Shaping a minibinder against a thioredoxin domain

A tyrosine sits on a loop of the target, a thioredoxin domain-containing protein from Desulfolutivibrio, with a second tyrosine on a nearby helix. A 63-residue minibinder is modelled against both. All structures and outcomes here are computed predictions, not laboratory measurements.

Target: MAELPRVGDILPAFTLPAPGSAEDRAALGLTDNPAFGLGDVDGQCILFEVIGVYCVECHKQAPIFSRLHARLAKDAMLAGRVKMLAMAAGATEKEVEYLRAKGNYPFVVVNDPDYAAHKILGEPKTPFTMIVTREGKVLFAHLGVIADTASLYREFENMCR

Starting binder: MSKARKKIEKYLENITSLEDILSAGKPFRKSGFKINSEEDKEAVKDFLKSNKLGDGAFLFINR

Structure prediction before any mutation:
Amino acid sequence: MAELPRVGDILPAFTLPAPGSAEDRAALGLTDNPAFGLGDVDGQCILFEVIGVYCVECHKQAPIFSRLHARLAKDAMLAGRVKMLAMAAGATEKEVEYLRAKGNYPFVVVNDPDYAAHKILGEPKTPFTMIVTREGKVLFAHLGVIADTASLYREFENMCR
Amino acid sequence: MSKARKKIEKYLENITSLEDILSAGKPFRKSGFKINSEEDKEAVKDFLKSNKLGDGAFLFINR
Repeated sequence: MAELPRVGDILPAFTLPAPGSAEDRAALGLTDNPAFGLGDVDGQCILFEVIGVYCVECHKQAPIFSRLHARLAKDAMLAGRVKMLAMAAGATEKEVEYLRAKGNYPFVVVNDPDYAAHKILGEPKTPFTMIVTREGKVLFAHLGVIADTASLYREFENMCR
Repeated sequence: MSKARKKIEKYLENITSLEDILSAGKPFRKSGFKINSEEDKEAVKDFLKSNKLGDGAFLFINR
């Protein structure tokens, strides 16, 4: 069983199911391919959150990251360079649909059928948040709720320009 | 049909949102009905699958 990624690691290669909507694909700069890797995302950095649809701590995190998303959207330097993405471990497409309809995920959420990517990433408990480059280099890693996003924003400013 | 499945169907009768699933879990657990046999687990999982829900929903309900 793989250990959780740490700052400085290069993530193993893995693919994720492409989001179904054209809007979500456009938000990440994806083509019409049914699957994608982190290297296909059109940004310098990816804020990549591993979540569970029924995870109580993830529901605490979601409004905080919703505000972070809004702040990034207003930042002329970072808006195109940092992309936010969540992976709902083991979720069905319908469960992701329900989660997005709840309103606290204004950024892309993809499902991870059969926990395939979750297993490759060391089966983290949720929420688990990383900042990664397109090449899979881990710039930031945190297990649990991030209440104060100031340190994330400093990482974005320092590493994702 | 399994008694466990009949009970969960009663609590999850008209699923249209995540909140319907989240709201049903607690009353189901408080009813005192346990999903512990393999037959009951499979029957409930089959119901959840027919509603396009995964194993996470089962684990949440059966906590």

The tyrosines are Y54 and Y98. The target also presents V53, H59, residues between A89 and K102, P113 and Y115. Edits are always to the binder, and each candidate is built on and compared with the current lead, initially the starting binder.

1. Problem: Binder L18 lies against target V53, Y54, Y98, L99 and K102, L53 meets E95 and Y98, and G56 grazes Y54. What do L18Y, L53R and G56A do together? Solution: The candidate ranks far lower. No reliable pose emerges. All three side chains grow, so crowding is plausible, but none can be singled out.

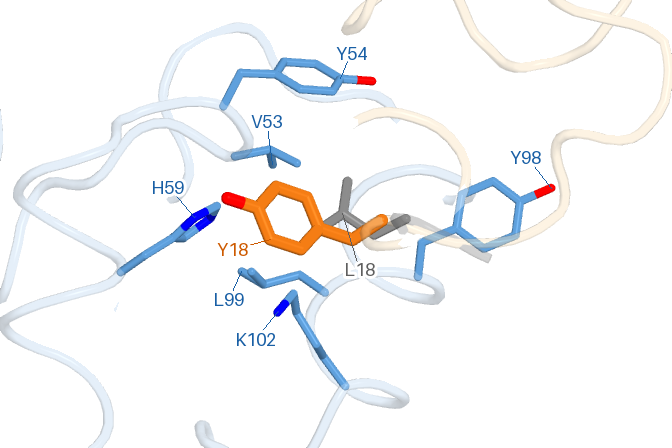
L18Y overlaid on the earlier pose near target Y54, Y98 and L99, with the old side chain gray, the new orange and target residues blue. These views use one predicted model apiece and draw its polar contacts as dashes; the text follows the consensus of the predictions, so the two can differ.

2. Problem: Binder I21 touches both tyrosines. Does I21L matter? Solution: Predicted binding is weaker. L21 reaches only Y54, and binder L18 loses V53 and Y54, though L22 gains Y54. Isoleucine's branching probably fits better.

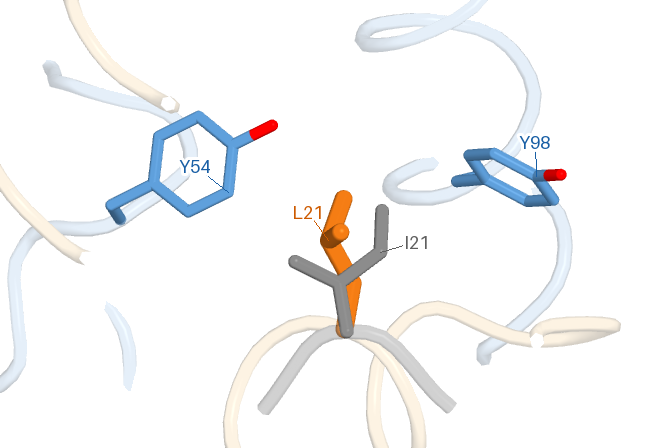
I21L beside target Y54 and Y98.

3. Problem: Binder L53 rests on target E95 and Y98. How does L53F fare? Solution: The modelled interface deteriorates sharply. F53 meets K94 instead, and binder I15 and I21 lose Y98. The ring may not fit leucine's space.

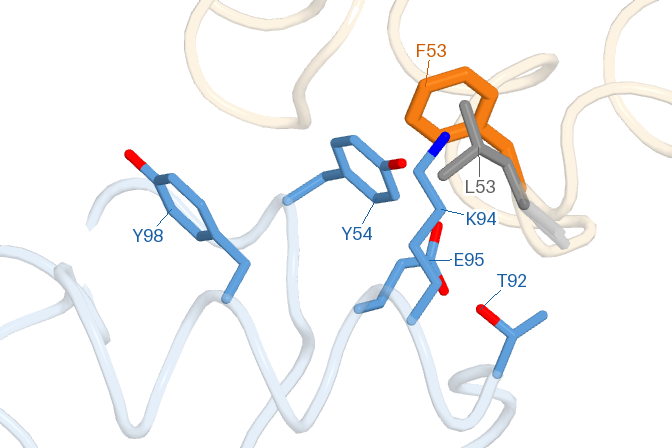
L53F among target K94, E95 and Y98.

4. Problem: What about L53D, at that same contact with E95 and Y98? Solution: It is predicted to be very harmful. The binder has no dependable placement, perhaps because a hydrophobic contact gives way to negative charge beside E95.

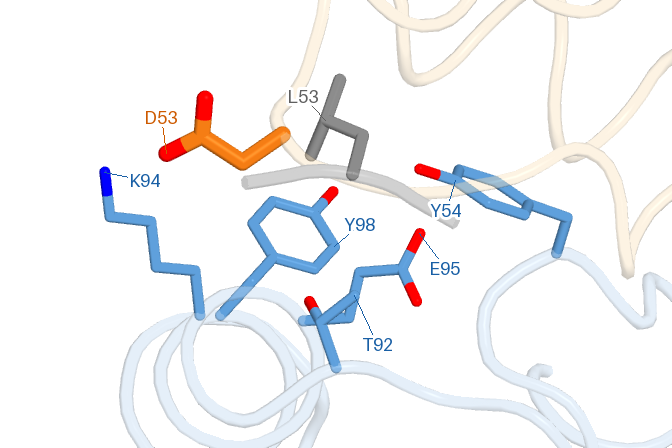
L53D among target K94, E95 and Y98.

5. Problem: Binder loop residue S17 only brushes target Y98. What follows from S17A? Solution: It ranks lower. Alanine brushes Y98 too, so the contacts offer no explanation.

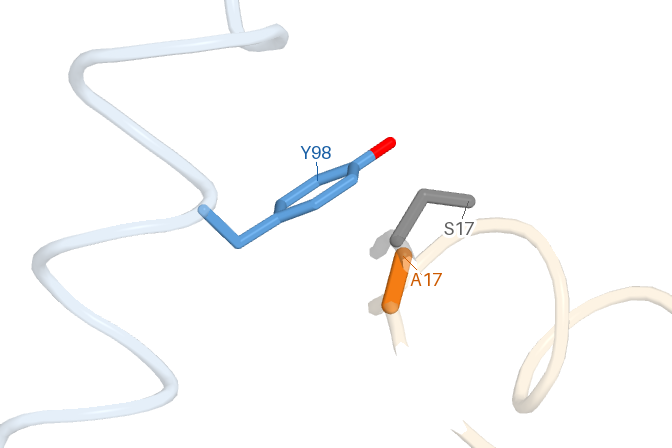
S17A near target Y98.

6. Problem: N51, in binder helix 3, has no lasting target contact. What does N51K do? Solution: The modelled interface improves, and this becomes the current lead. K51 just grazes target K94, while binder L18 loses V53. Neither change accounts for the gain.

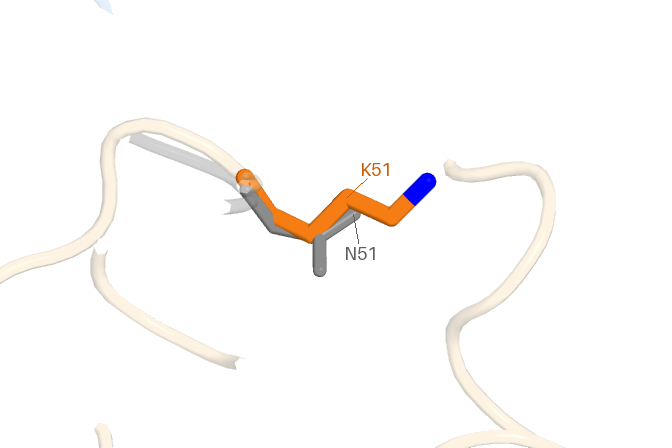
N51K, with no target residue close enough to draw.

7. Problem: Binder F60 leans on target Y54. How does F60K compare? Solution: The candidate is expected to be a weaker binder. K60 still touches Y54 and hydrogen-bonds to its backbone, but binder L53 loses Y98. A ring may be the better partner for tyrosine.

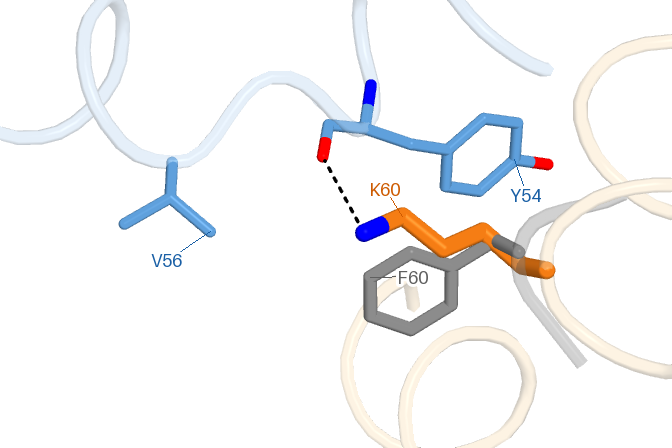
F60K beside target Y54 and V56.

8. Problem: Binder S17 brushes Y98, I21 touches both tyrosines, and D55 has no steady partner. What of S17D, I21V and D55P? Solution: Predicted binding is much weaker. D17 forms a salt bridge with target K94 and P55 meets Y115, but binder positions 15, 21 and 53 lose Y98. Those losses seem to outweigh the gains, even with E19 reaching Y98.

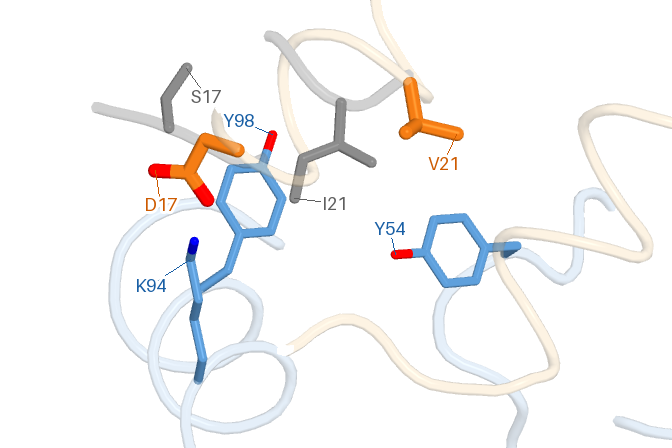
I21V and S17D with target Y54, K94 and Y98.

9. Problem: Binder L18 now contacts target Y98 and L99, D55 is unengaged, and G56 grazes Y54. What do L18P, D55P and G56S bring? Solution: The trio is predicted to be harmless but no help, and is not kept. The pose shifts: P18 meets target Y54, E95 and Y98, P55 meets G90 and Y115, and S56 hydrogen-bonds to G90. Binder I15, I21 and L53 leave Y98, possibly cancelling the gains.

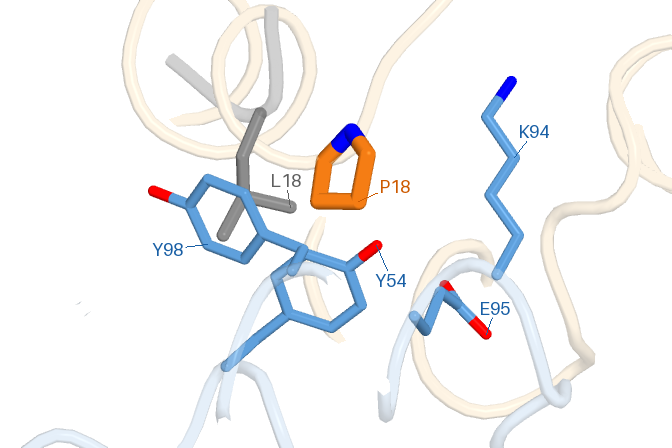
L18P near target Y54, E95 and Y98, with the old binder overlaid on the new pose.

10. Problem: Binder A57 sits against target Y54. What happens with A57V? Solution: The modelled interface deteriorates. Valine keeps the contact and adds none, so space may be tight.

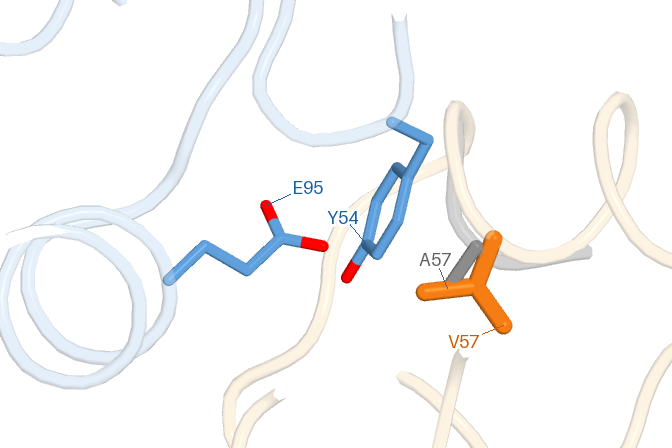
A57V beside target Y54 and E95.

11. Problem: Binder loop residue T16 scarcely reaches target Y98. Does T16A register? Solution: It ranks far lower. A16 has no stable contact, and binder I15, I21 and L53 all lose Y98. Threonine may hold the loop in shape.

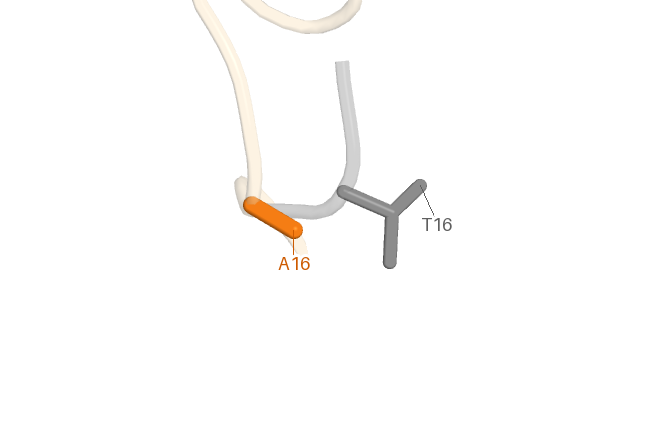
T16A, with the old binder overlaid on the new pose and no target residue near enough to draw.

12. Problem: Binder L18 contacts Y98 and L99, K26 has no steady partner, and F60 meets Y54. How do L18P, K26E and F60K fare? Solution: Together they are predicted to be harmful. P18 touches both tyrosines and E95, K60 keeps Y54, and E26 stays unengaged. Binder I15, I21 and L53 lose Y98, which new backbone hydrogen bonds to target K94 apparently cannot offset.

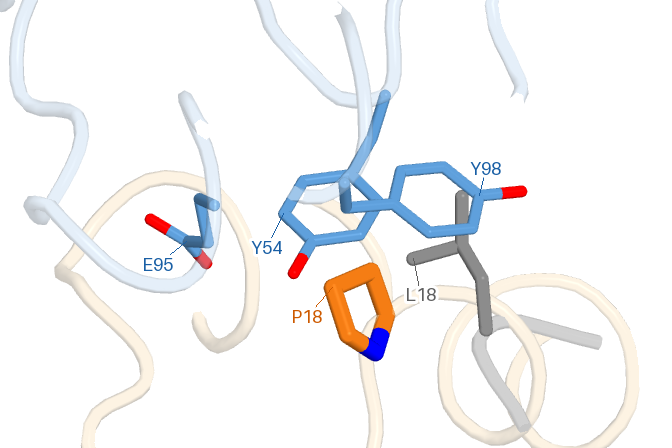
L18P near target Y54, E95 and Y98, with the old binder overlaid on the new pose.

13. Problem: Binder I15 rests on target Y98. What does I15S do? Solution: A much weaker binder is expected. S15 makes no lasting contact, binder I21 loses both tyrosines, and L18 loses L99. The hydrophobic side chain likely anchors this whole stretch.

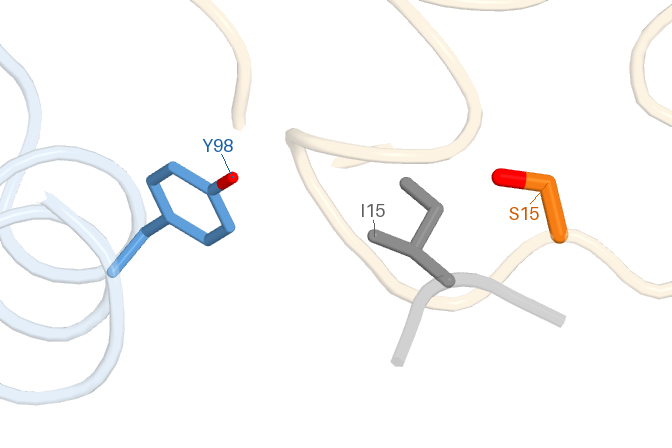
I15S near target Y98.

14. Problem: Binder E19 forms a salt bridge with target K102, K52 touches K94 and hydrogen-bonds through its backbone to T92, and L53 meets E95 and Y98. What of E19D, K52T and L53H? Solution: The candidate ranks far lower. No trustworthy pose results. Earlier single edits make L53H a suspect, though its share is not isolated.

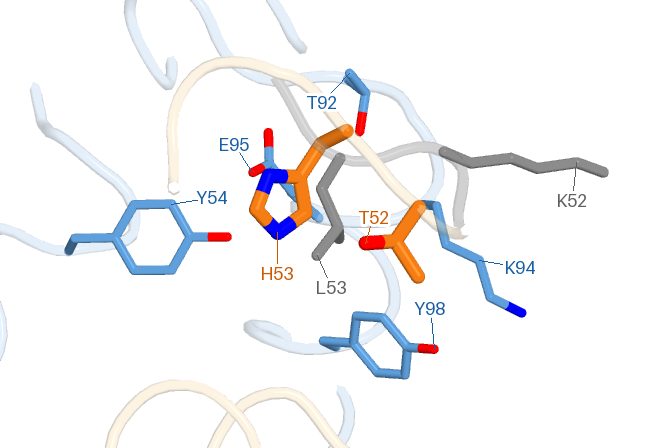
L53H and K52T overlaid on the earlier pose near target T92, K94, E95 and Y98.

15. Problem: Binder G56 lightly touches target Y54. How does G56L compare? Solution: Predicted binding is far weaker. The binder finds no convincing position, suggesting that leucine is too bulky here.

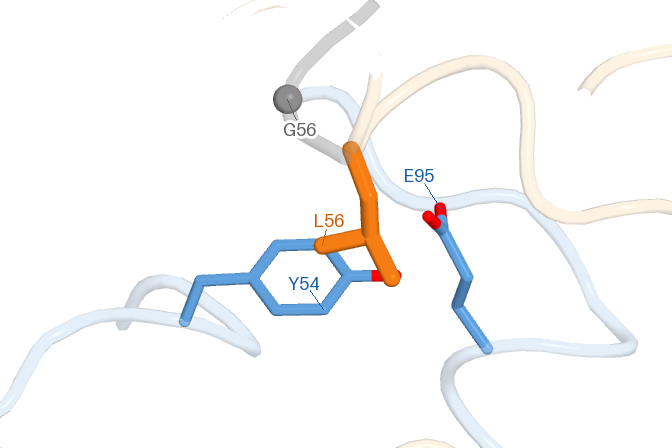
G56L overlaid on the earlier pose near target Y54 and E95.

16. Problem: Binder A57 abuts target Y54. What does A57L do? Solution: The modelled interface deteriorates greatly. L57 still meets Y54, but binder L53 loses Y98. Taken with valine, this suggests a penalty that grows with size.

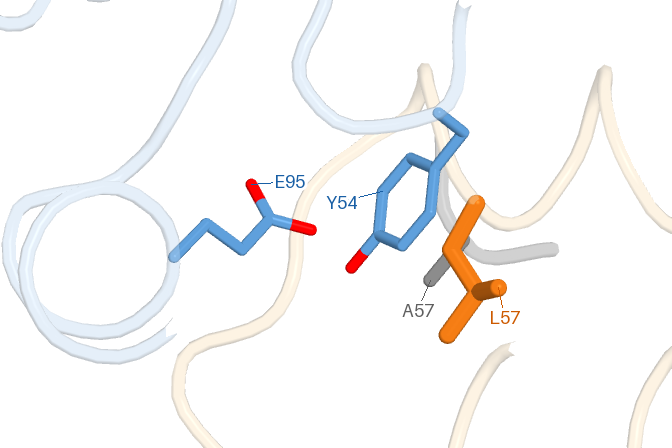
A57L beside target Y54 and E95.

17. Problem: In binder helix 2, L18 contacts Y98 and L99, I21 meets both tyrosines, and L22 skims target Y54, H59 and K102. What follows from L18T, I21V and L22T? Solution: The set is predicted to be very harmful. T18 touches both tyrosines, V21 keeps only Y54, and T22 skims it, while binder I15 and L53 lose Y98. Smaller, less hydrophobic side chains probably cover this patch poorly.

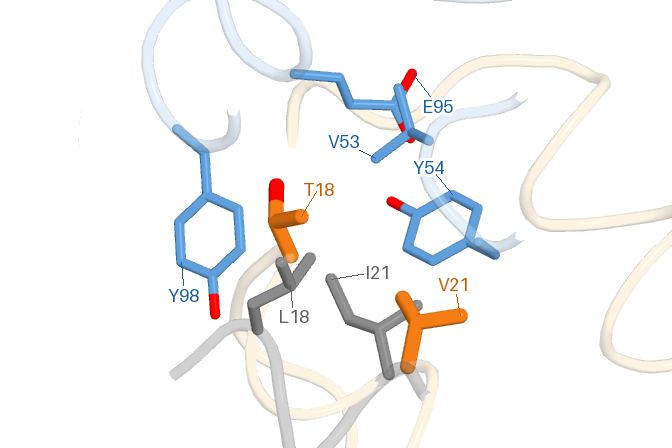
L18T and I21V near target Y54 and Y98, with the old binder overlaid on the new pose.

18. Problem: Binder P27 and D55 lack steady contacts, and G56 grazes Y54. What do P27D, D55P and G56S bring? Solution: Predicted binding is stronger, making this the current lead. P55 nestles against target G90, P113 and Y115, and S56 lies on G90, hydrogen-bonding to its backbone. D27 stays unengaged. L53 loses Y98, but unlike in candidate 9, I15 and I21 keep it. The added patch likely helps, although no edit is tested alone.

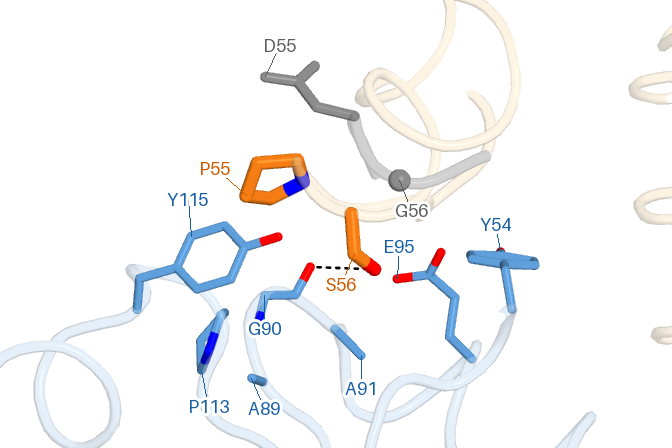
G56S and D55P with target G90, P113 and Y115.

19. Problem: Binder S17 still brushes target Y98. Does S17V matter? Solution: The candidate ranks about the same and is not kept. Valine, too, only brushes Y98, and the contacts do not reveal why it is tolerated when alanine, in an earlier lead, is not.

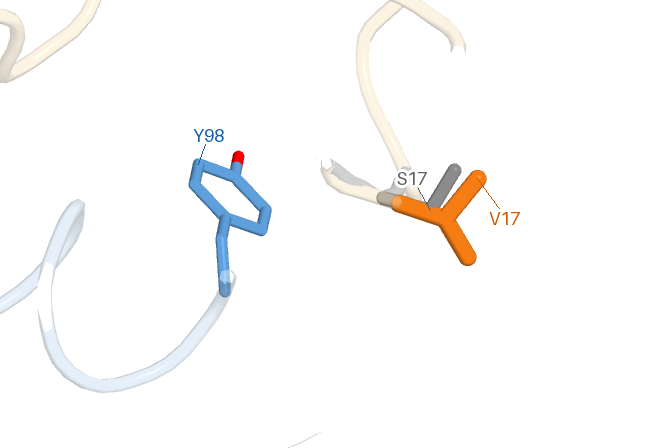
S17V near target Y98.

The best design is candidate 18, which carries P27D, N51K, D55P and G56S. It ranks far higher than the start, and its interface is predicted with confidence.

Final binder: MSKARKKIEKYLENITSLEDILSAGKDFRKSGFKINSEEDKEAVKDFLKSKKLGPSAFLFINR

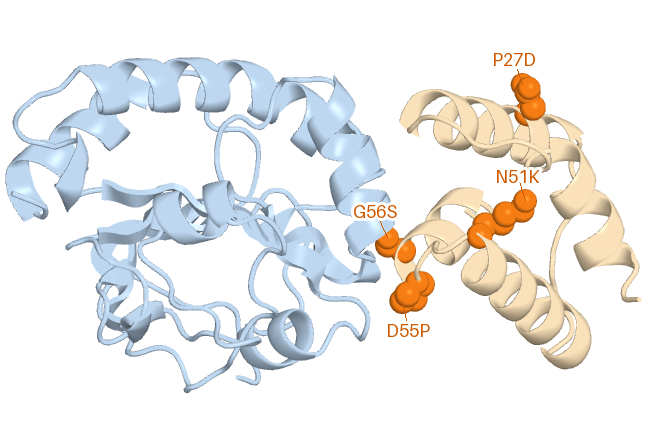
The final complex, with the target pale blue, the binder pale orange and side chains that differ from the start as orange spheres.

The predictions favor hydrophobic cover for the target's two tyrosines: binder I15 on Y98, L18 and I21 across both, and small A57 and aromatic F60 on Y54. Around them, binder E19 pairs with target K102, L53 rests on E95, and the backbones of K52 and G54 hydrogen-bond to T92 and E95. Proline at 55 and serine at 56 together extend the interface to target G90, P113 and Y115. Binder T16 and K51 are also favored, despite little direct contact.

The predictions disfavor bulk at binder positions 56 and 57, serine at 15, lysine at 60 and every tested replacement of L53. Above all, they argue against trading away the hold on Y98: no candidate that pulls both I15 and position 21 off that ring ranks higher, whatever it gains elsewhere.